An arginine on one of the target's helices lies at the heart of this site, where the starting antibody meets it with a tryptophan, a glutamate and a backbone hydrogen bond. The target is a stress-response A/B barrel domain-containing protein from Actinomycetes, possibly a single domain of it, and the binder is an antibody Fv.

Target sequence: MLRHVVLFKLNPGVDWDDPRVQRAEAATRNHPRHIAEILSWECGRNTADRPIAYDFALCGTFSDADAVNRYLRHPDHVSGVDLWRAIATWVVVDYEVAA

Starting Fv: VH: EVQLVESGGGLVQPGGSLRLSCAASGFTFSDYWMNWVRQAPGKGLEWVGEIMSMDFGYTTHYAESVKGRFTISRDDSKNSLYLQMNSLKTEDTAVYYCARIPIPGRRRDEDYYDKDPWGQGTTVTVSS VL: DIVMTQTPLSLSVTPGQPASISCKSSQSLLSSNGKTALNWVLQKPGQSPQRLIYEASNRASGVPDRFSGSGSGTDFTLKISRVEAEDVGVYYCMQTYSSITFGQGTKLEIK

A model of the two together, with the target as the first chain:
Amino acid sequence: MLRHVVLFKLNPGVDWDDPRVQRAEAATRNHPRHIAEILSWECGRNTADRPIAYDFALCGTFSDADAVNRYLRHPDHVSGVDLWRAIATWVVVDYEVAA
Amino acid sequence: EVQLVESGGGLVQPGGSLRLSCAASGFTFSDYWMNWVRQAPGKGLEWVGEIMSMDFGYTTHYAESVKGRFTISRDDSKNSLYLQMNSLKTEDTAVYYCARIPIPGRRRDEDYYDKDPWGQGTTVTVSS
Amino acid sequence: DIVMTQTPLSLSVTPGQPASISCKSSQSLLSSNGKTALNWVLQKPGQSPQRLIYEASNRASGVPDRFSGSGSGTDFTLKISRVEAEDVGVYYCMQTYSSITFGQGTKLEIK
């Protein structure tokens, strides 16, 4: 199985009160409703008060790399990326986990 | 005008290596996922692989027939797509196209209304 | 991978007559937003491939209205209402749901 982790950093001047952030967060939280490849899904806003902290995280689990590819191509996910690109940058890691 | 121009094809021995290039112009290359597609003599089209845009982490995926031997890369500053082919086999003999293939859910009008550009192709011949 | 199966593999048509090409996928190409990741591509003799139909039924820019696509899920059809000489070539269905795979191609010829 593969674990997919994304950490988002809001652009300068953008905060949680911005309606665009709220729409992007909601789209990400809703991906499991539309994307059958997602086996598990967690999202959360940062609670750390540290200079190196990012602002929002997602963690998903997928059966294999082919399932991640179908997720990445899924229209619901692609639309979510377009929402985030206006307001944030992000970093990604995918790693193997035991089944 | 959208253009894709492949280069780097040639004759190579089995087990050899070759690097193909694709020069893109007439569109914002960095926003698009790019693909390599090949066509063996007298055969149909076969997808080789893809590389996603920066927003998708430059993620690559490959057809099973080339996985582990071929590597796709891109340089957005040069509007260029590359295919590094290693451990070449006679079955890799083909015309290689670079292509911009639209994916459902992308919100780019040219992805749905303009003709998708495919290059003219570059020929790779793997022969003793 | 998603397997795409085309029938027929070869088609010989009198000019002005209709033509129909079937494509079946090994799994559904329908996404949850109602869009279908099925395309039709034409490769004319000596030319690079060109897109005809996207999202199963939408004509690409500049494609004549005698071309139409239909179907959903796993069964798709490309129809040409009146075949013209310029329509000769090989027609491929192409899925973009997971990776990219092509059907075997259907060669259309004029008799």

Every structure and outcome here reflects a model's prediction of the interface, and none is a laboratory measurement. Numbering is sequential along each chain. Binder residues carry VH or VL, and unprefixed residues belong to the target. Each design is made from, and compared with, the best so far, called the parent.

At the start, that arginine, Arg73, engages VH Trp33, VH Glu50 and VL Ser99. VH Phe56 rests against His77, Val78 and Val81, while VH Asp31 and VH Asp55 form salt bridges with Arg85.

## Design 1: CDR-H2 and CDR-L1

With VH p.Met52Leu + VH p.Thr59Asp + VL p.Ser31Gly, the modelled interface deteriorates. In the parent, VH Met52 lies against Leu72, VH Thr59 grazes it, and VL Ser31 meets Pro75. The variant cannot be placed reliably, so a cost from putting a charge beside Leu72, or from removing the serine side chain, is only an inference.

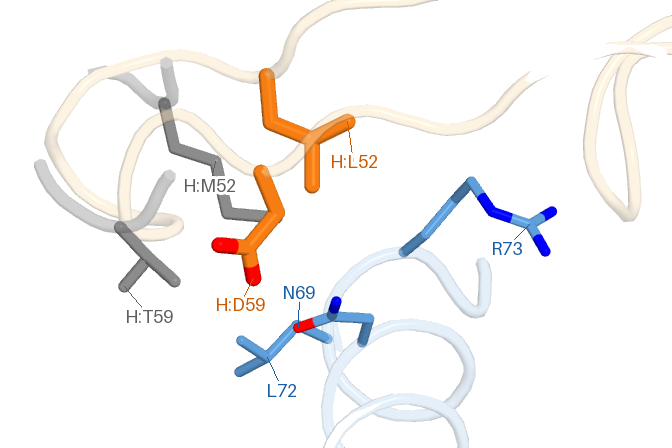
VH p.Met52Leu + VH p.Thr59Asp, with old side chains in gray, new ones in orange, and target Asn69, Leu72 and Arg73 in blue. Each close-up shows one of several predicted models, with close polar atoms joined by dashes; the text follows the consensus of the predictions, so the two can differ.

## Design 2: CDR-H2

VH p.Met52Tyr + VH p.Phe56Ser is predicted to be deleterious. No dependable arrangement of the complex emerges. Serine is probably too small and polar to replace the ring covering His77, Val78 and Val81, although a bulky tyrosine near Leu72 could also contribute.

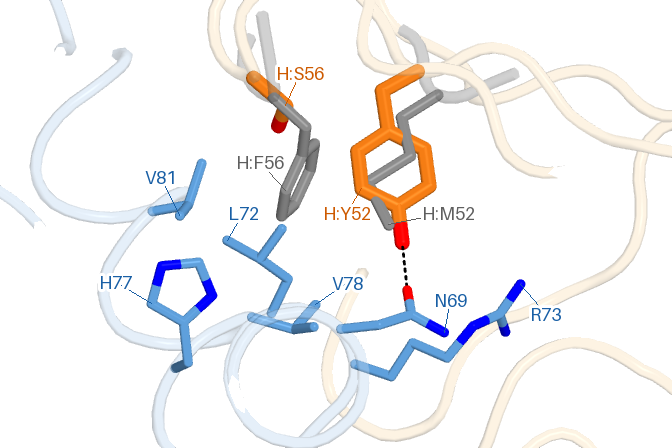
VH p.Met52Tyr + VH p.Phe56Ser near target Leu72, His77, Val78 and Val81.

## Design 3: CDR-L1 and CDR-L3

VL p.Asn33Ser + VL p.Ser99Asp underperforms in silico. VL Asn33 has no consistent partner in this parent, whereas VL Ser99 makes a backbone hydrogen bond to Arg73. An acid near an arginine looks attractive, but the variant's placement is too uncertain to show any new pairing.

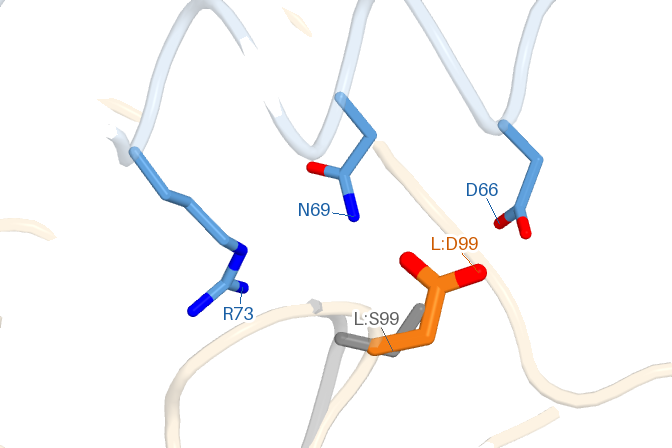
VL p.Ser99Asp laid onto the parent's pose, with target Asp66, Asn69 and Arg73.

## Design 4: CDR-H3 and CDR-L3

The Fv carrying VH p.Gly105Ile + VL p.Tyr97Phe + VL p.Ser99Asp is predicted to bind more weakly. VH Gly105 skims Pro75, Val78, Ser79 and Asp82, perhaps leaving little room for isoleucine, and VL Tyr97 just reaches Arg73. The new contacts are unresolved. Aspartate at VL 99 recurs from Design 3, but neither design isolates it.

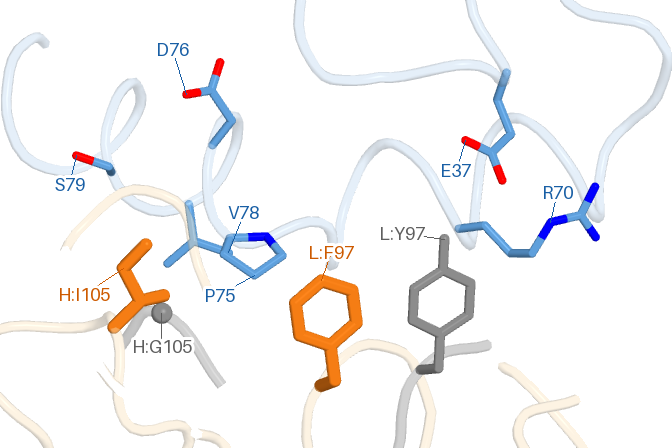
VH p.Gly105Ile + VL p.Tyr97Phe near target Arg70, Pro75, Val78 and Ser79.

## Design 5: CDR-H2 and CDR-H3

VH p.Phe56Leu + VH p.Ile103Leu is predicted to diminish binding. VH Ile103 only brushes Arg73, so suspicion falls on VH 56, where leucine keeps the hydrophobicity but lacks the flat face that covers His77, Val78 and Val81. Without a trustworthy structure, this remains tentative.

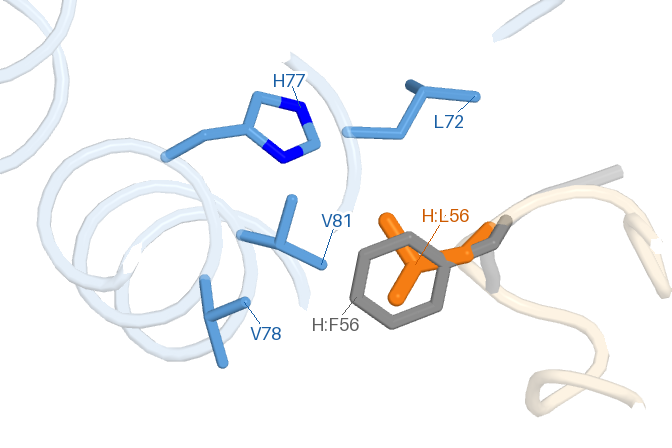
VH p.Phe56Leu beside target Leu72, His77, Val78 and Val81.

## Design 6: CDR-H2 and CDR-L1

VH p.Met52Leu + VL p.Thr36Asn outperforms the parent in silico, and both swaps are carried forward. The contacts do not explain why: leucine touches Leu72 more lightly than methionine, VL 36 has no stable partner before or after, and VL Ser32 leaves His34. The result does suggest that the leucine alone does not account for Design 1.

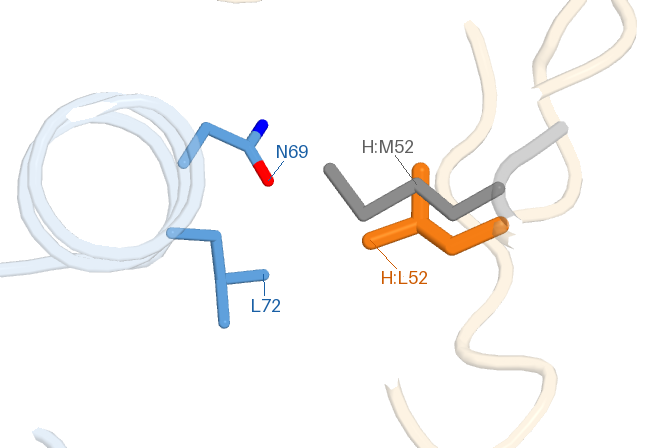
VH p.Met52Leu beside target Asn69 and Leu72.

## Design 7: CDR-H2, CDR-H3 and CDR-L3

With VH p.Asp55Asn + VH p.Ile103Thr + VL p.Thr96Asn, the modelled interface deteriorates sharply. In the parent, VH Asp55 pairs with Arg85 and makes a backbone hydrogen bond to Trp90, VH Ile103 leans on Val78, and VL Thr96 grazes Arg73. The variant finds no convincing orientation. Giving up a salt bridge and a hydrophobic contact together is a plausible cause.

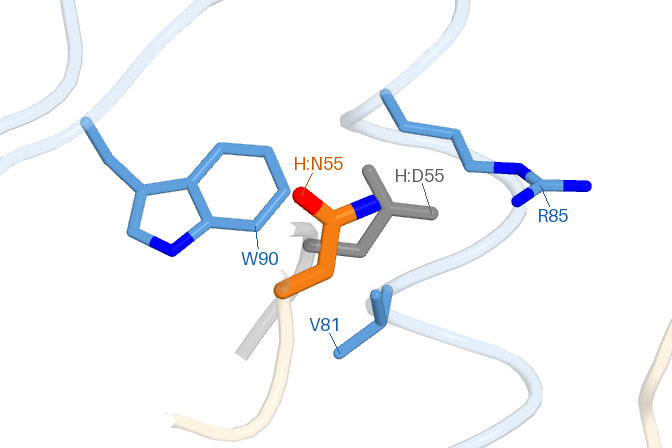
VH p.Asp55Asn near target Val81, Arg85 and Trp90.

## Design 8: CDR-H3, CDR-L1 and CDR-L3

VH p.Arg106Phe + VL p.Ser31Thr + VL p.Tyr97Phe is predicted to boost binding and becomes the parent. VH Arg106 forms a salt bridge with Asp82 but also sits near the like charge of Arg85. Phenylalanine gives up both the attraction and the repulsion while staying on Val78.

VL Thr31 reaches Pro75, where the parent's serine has no lasting contact, and the ring at VL 97 moves from Arg70 to Pro75. VH Glu50 and VH His61 settle against Arg73, and VL Ser32 regains His34. Less repulsion and better nonpolar cover of the proline may both help, but the swaps cannot be credited separately.

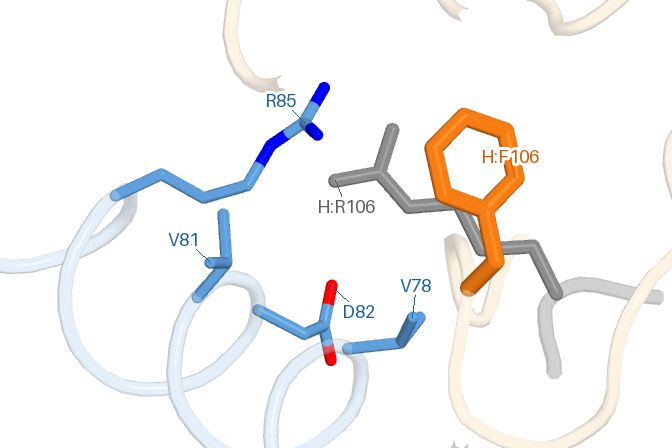
VH p.Arg106Phe among target Val78, Val81, Asp82 and Arg85.

## Design 9: CDR-H3 and CDR-L1

VH p.Arg108Phe + VL p.Ser32Gly underperforms in silico. VL Ser32 lies against His34 and hydrogen-bonds to Asp76, whereas glycine keeps only a faint touch on Asp76. VH 108 loses its marginal contact with Asp82. The missing serine side chain seems the likelier cost.

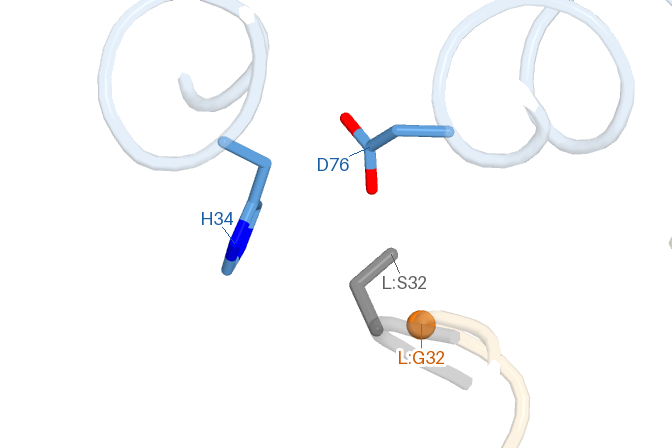
VL p.Ser32Gly beside target His34 and Asp76.

## Design 10: CDR-H2 and CDR-L3

VH p.Leu52Met + VL p.Ser99Pro is predicted to be strongly deleterious. Either residue at VH 52 rests against Arg73 here, but VL Pro99 loses the backbone hydrogen bond to that arginine. Proline lacks an amide hydrogen and constrains the loop, which may explain the loss. A new contact between VL Ser98 and Arg73 does not compensate.

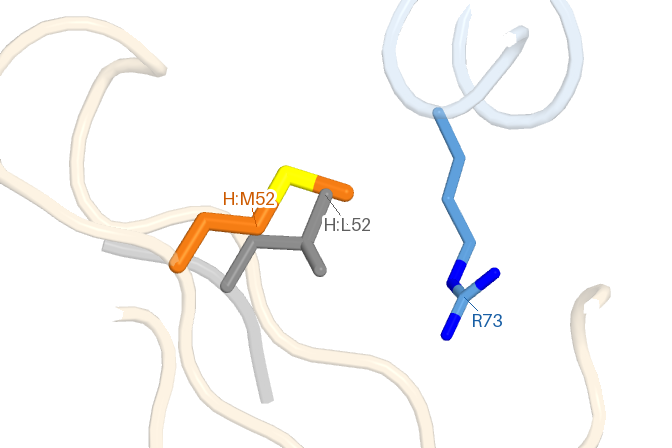
VH p.Leu52Met beside target Arg73.

## Design 11: CDR-H2 and CDR-H3

With VH p.Glu50Trp + VH p.Pro104Phe, the Fv is predicted to bind far more weakly. Tryptophan removes the charge that pairs with Arg73 and adds bulk, while phenylalanine replaces a proline lightly touching Pro75 and Val78. Losing the salt bridge probably matters, though the variant has no reliable geometry to inspect.

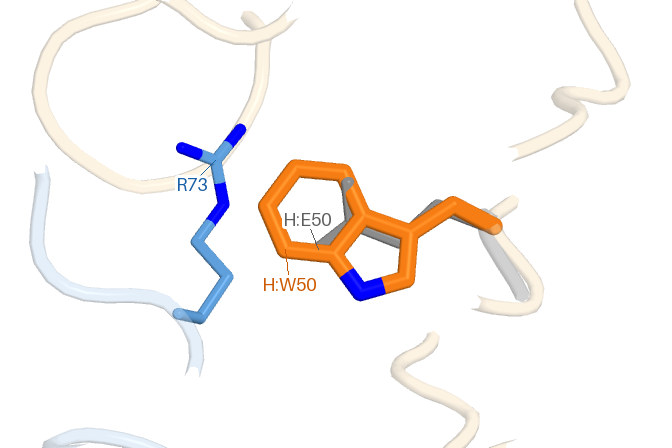
VH p.Glu50Trp laid onto the parent's pose, with target Arg73.

## Design 12: CDR-H1 and CDR-H2

VH p.Trp33Arg + VH p.Leu52Asp + VH p.Phe56Trp underperforms by a wide margin in silico. Two nonpolar neighbours of Arg73 become charged, and one of them, VH Trp33, also covers Val78 in the parent. The larger ring at VH 56 may crowd its patch as well. The complex is too uncertain to separate these effects.

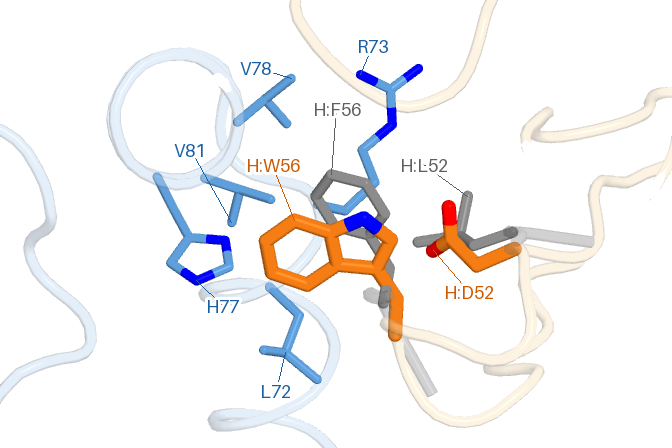
VH p.Phe56Trp + VH p.Leu52Asp laid onto the parent's pose, with target Leu72, Arg73, His77, Val78 and Val81.

## Design 13: CDR-H3 and CDR-L1

VH p.Phe106Gln + VL p.Thr31Arg is predicted to diminish binding. The new side chains still meet Val78 and Pro75, respectively. VH Asp55 gains Val81, and VL Ser32 adds hydrogen bonds to His74 and the His34 backbone. However, VH Glu50 and VH His61 lose their close fit against Arg73, and VH Thr59 leaves Asn69, which may outweigh the gains.

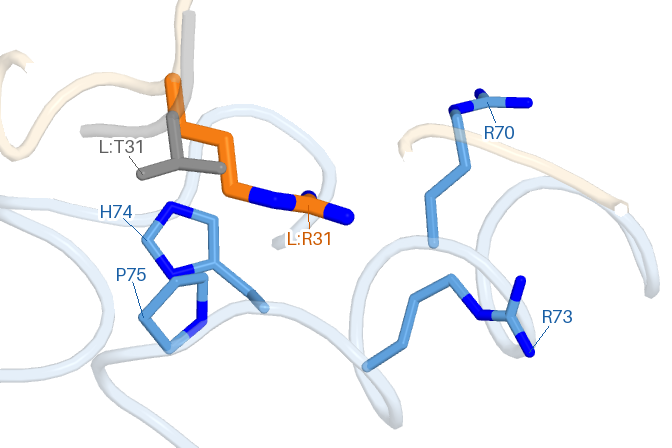
VL p.Thr31Arg near target Arg70, Arg73, His74 and Pro75, with the parent laid onto the new pose.

## Design 14: CDR-H2 and CDR-L1

With VH p.Asp55Ile + VL p.Asn33Gln, the modelled interface improves, and this design becomes the parent. VH 55 trades its salt bridge with Arg85 for nonpolar contact spanning Val81, Arg85 and Trp90, and VH Phe106 now reaches Val81 too. VL 33 exchanges a hydrogen bond to Ser79 for simple packing.

Although the swaps are not separated, this corner appears to suit a hydrophobic group, since arginine also offers an aliphatic stem. The asparagine of Design 7 removes the same charge without supplying such a surface.

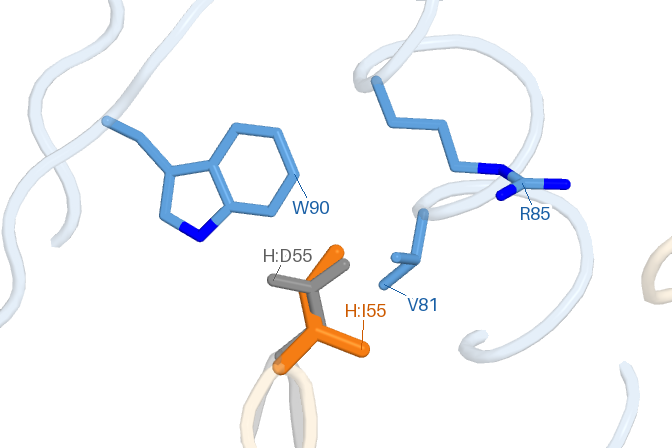
VH p.Asp55Ile near target Val81, Arg85 and Trp90.

## Design 15: CDR-H3 and CDR-L3

VH p.Phe106Tyr + VL p.Ser99Pro is predicted to be deleterious. Tyrosine keeps Val78, Asp82 and Arg85 but loses Val81, and VH Ile55 slips off Trp90. Proline again removes the backbone hydrogen bond to Arg73 as VL Ser98 moves in. Either swap could be responsible.

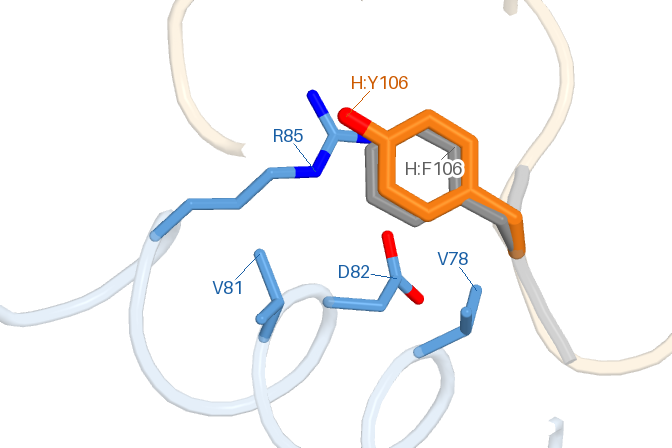
VH p.Phe106Tyr among target Val78, Val81, Asp82 and Arg85.

## Design 16: CDR-H2 and CDR-L3

VH p.Phe56Tyr + VL p.Thr96Ser + VL p.Phe97Asn is predicted to diminish binding greatly. VH Tyr56 retains His77, Val78 and Val81, and VL 96 keeps its backbone hydrogen bond to Arg73. VL Asn97, however, only grazes Arg73 and Pro75, while VH Phe106 loses Val81, Asp82 and Arg85. Uncovering the proline may be costly, and the added hydroxyl may disturb neighbouring packing.

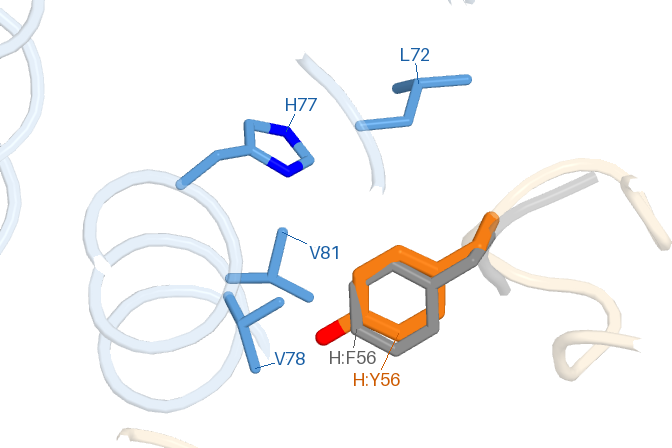
VH p.Phe56Tyr beside target Leu72, His77, Val78 and Val81.

## Design 17: CDR-H3, CDR-L1 and CDR-L3

The Fv with VH p.Arg107Ser + VL p.Gln33Asn + VL p.Thr96Val is predicted to bind more weakly. VH Ser107 gains hydrogen bonds to Asp82, which the arginine only brushes, and VL Val96 preserves the backbone bond to Arg73. Yet the shorter VL Asn33 draws back from Ser79, and VH Phe106 loses Val81. The added polar bonds apparently do not repay the lost packing.

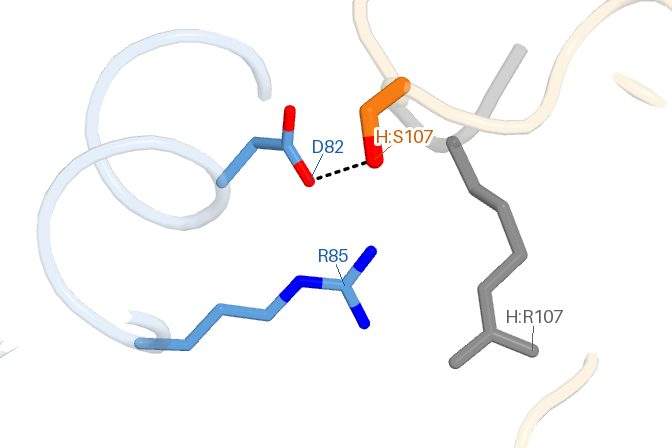
VH p.Arg107Ser near target Asp82 and Arg85.

## Design 18: CDR-H3

VH p.Pro104Ser + VH p.Phe106Tyr underperforms in silico. VH 104 loses its light touch on Val78, and tyrosine again misses Val81, although VH Arg107 gains contact with Arg85. The echo of Design 15 suggests that the hydroxyl fits poorly, but removing proline could also loosen the loop.

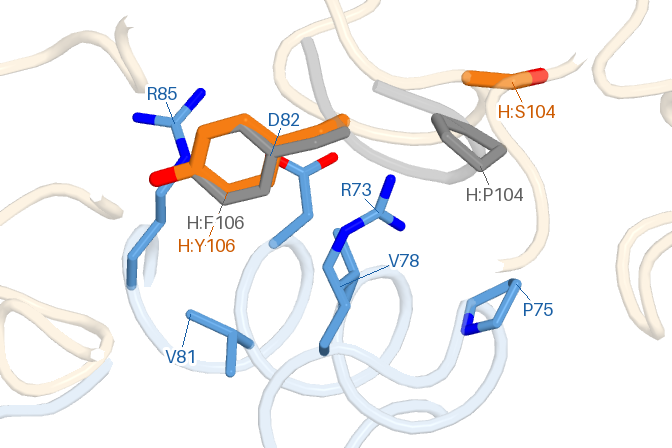
VH p.Phe106Tyr + VH p.Pro104Ser near target Pro75, Val78, Val81, Asp82 and Arg85.

## The resulting Fv

Design 14 is the best overall. It far outperforms the start in silico, and its predicted interface is moderately confident. It carries VH p.Met52Leu + VH p.Asp55Ile + VH p.Arg106Phe + VL p.Ser31Thr + VL p.Asn33Gln + VL p.Thr36Asn + VL p.Tyr97Phe.

Final Fv: VH: EVQLVESGGGLVQPGGSLRLSCAASGFTFSDYWMNWVRQAPGKGLEWVGEILSMIFGYTTHYAESVKGRFTISRDDSKNSLYLQMNSLKTEDTAVYYCARIPIPGFRRDEDYYDKDPWGQGTTVTVSS VL: DIVMTQTPLSLSVTPGQPASISCKSSQSLLTSQGKNALNWVLQKPGQSPQRLIYEASNRASGVPDRFSGSGSGTDFTLKISRVEAEDVGVYYCMQTFSSITFGQGTKLEIK

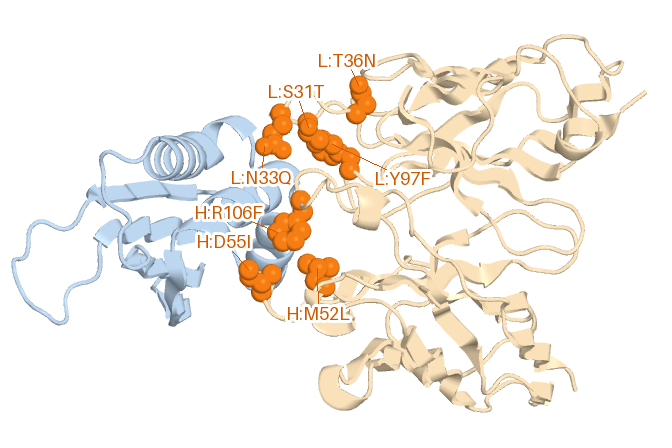
The whole final complex, with the target pale blue, the binder pale orange, and side chains that differ from the start as orange spheres.

## What the target wants

Every design combines swaps, so preferences at single positions are inferences. Around Arg73, the predictions favor an acid at VH 50, nonpolar walls from VH Trp33 and VH Leu52, support from framework VH His61, and backbone hydrogen bonds from VL Thr96 and VL Ser99.

Across His77, Val78, Val81, Arg85 and Trp90, they favor hydrophobic cover, with phenylalanine at VH 56 and VH 106 and isoleucine at VH 55, even at the expense of salt bridges. They also favor VL Thr31 and VL Phe97 against Pro75, a small hydrogen-bonding side chain at VL 32 for Asp76, and glutamine at VL 33 to reach Ser79.

The predictions disfavor designs with proline or aspartate at VL 99, glycine at VL 31 or VL 32, tyrosine or more polar residues in place of the interface phenylalanines, or a different size at VH 56. The same holds for removing the acid that pairs with Arg73 or putting charges in its nonpolar walls. Extra hydrogen bonds bring no net predicted gain here when packing is lost along the way.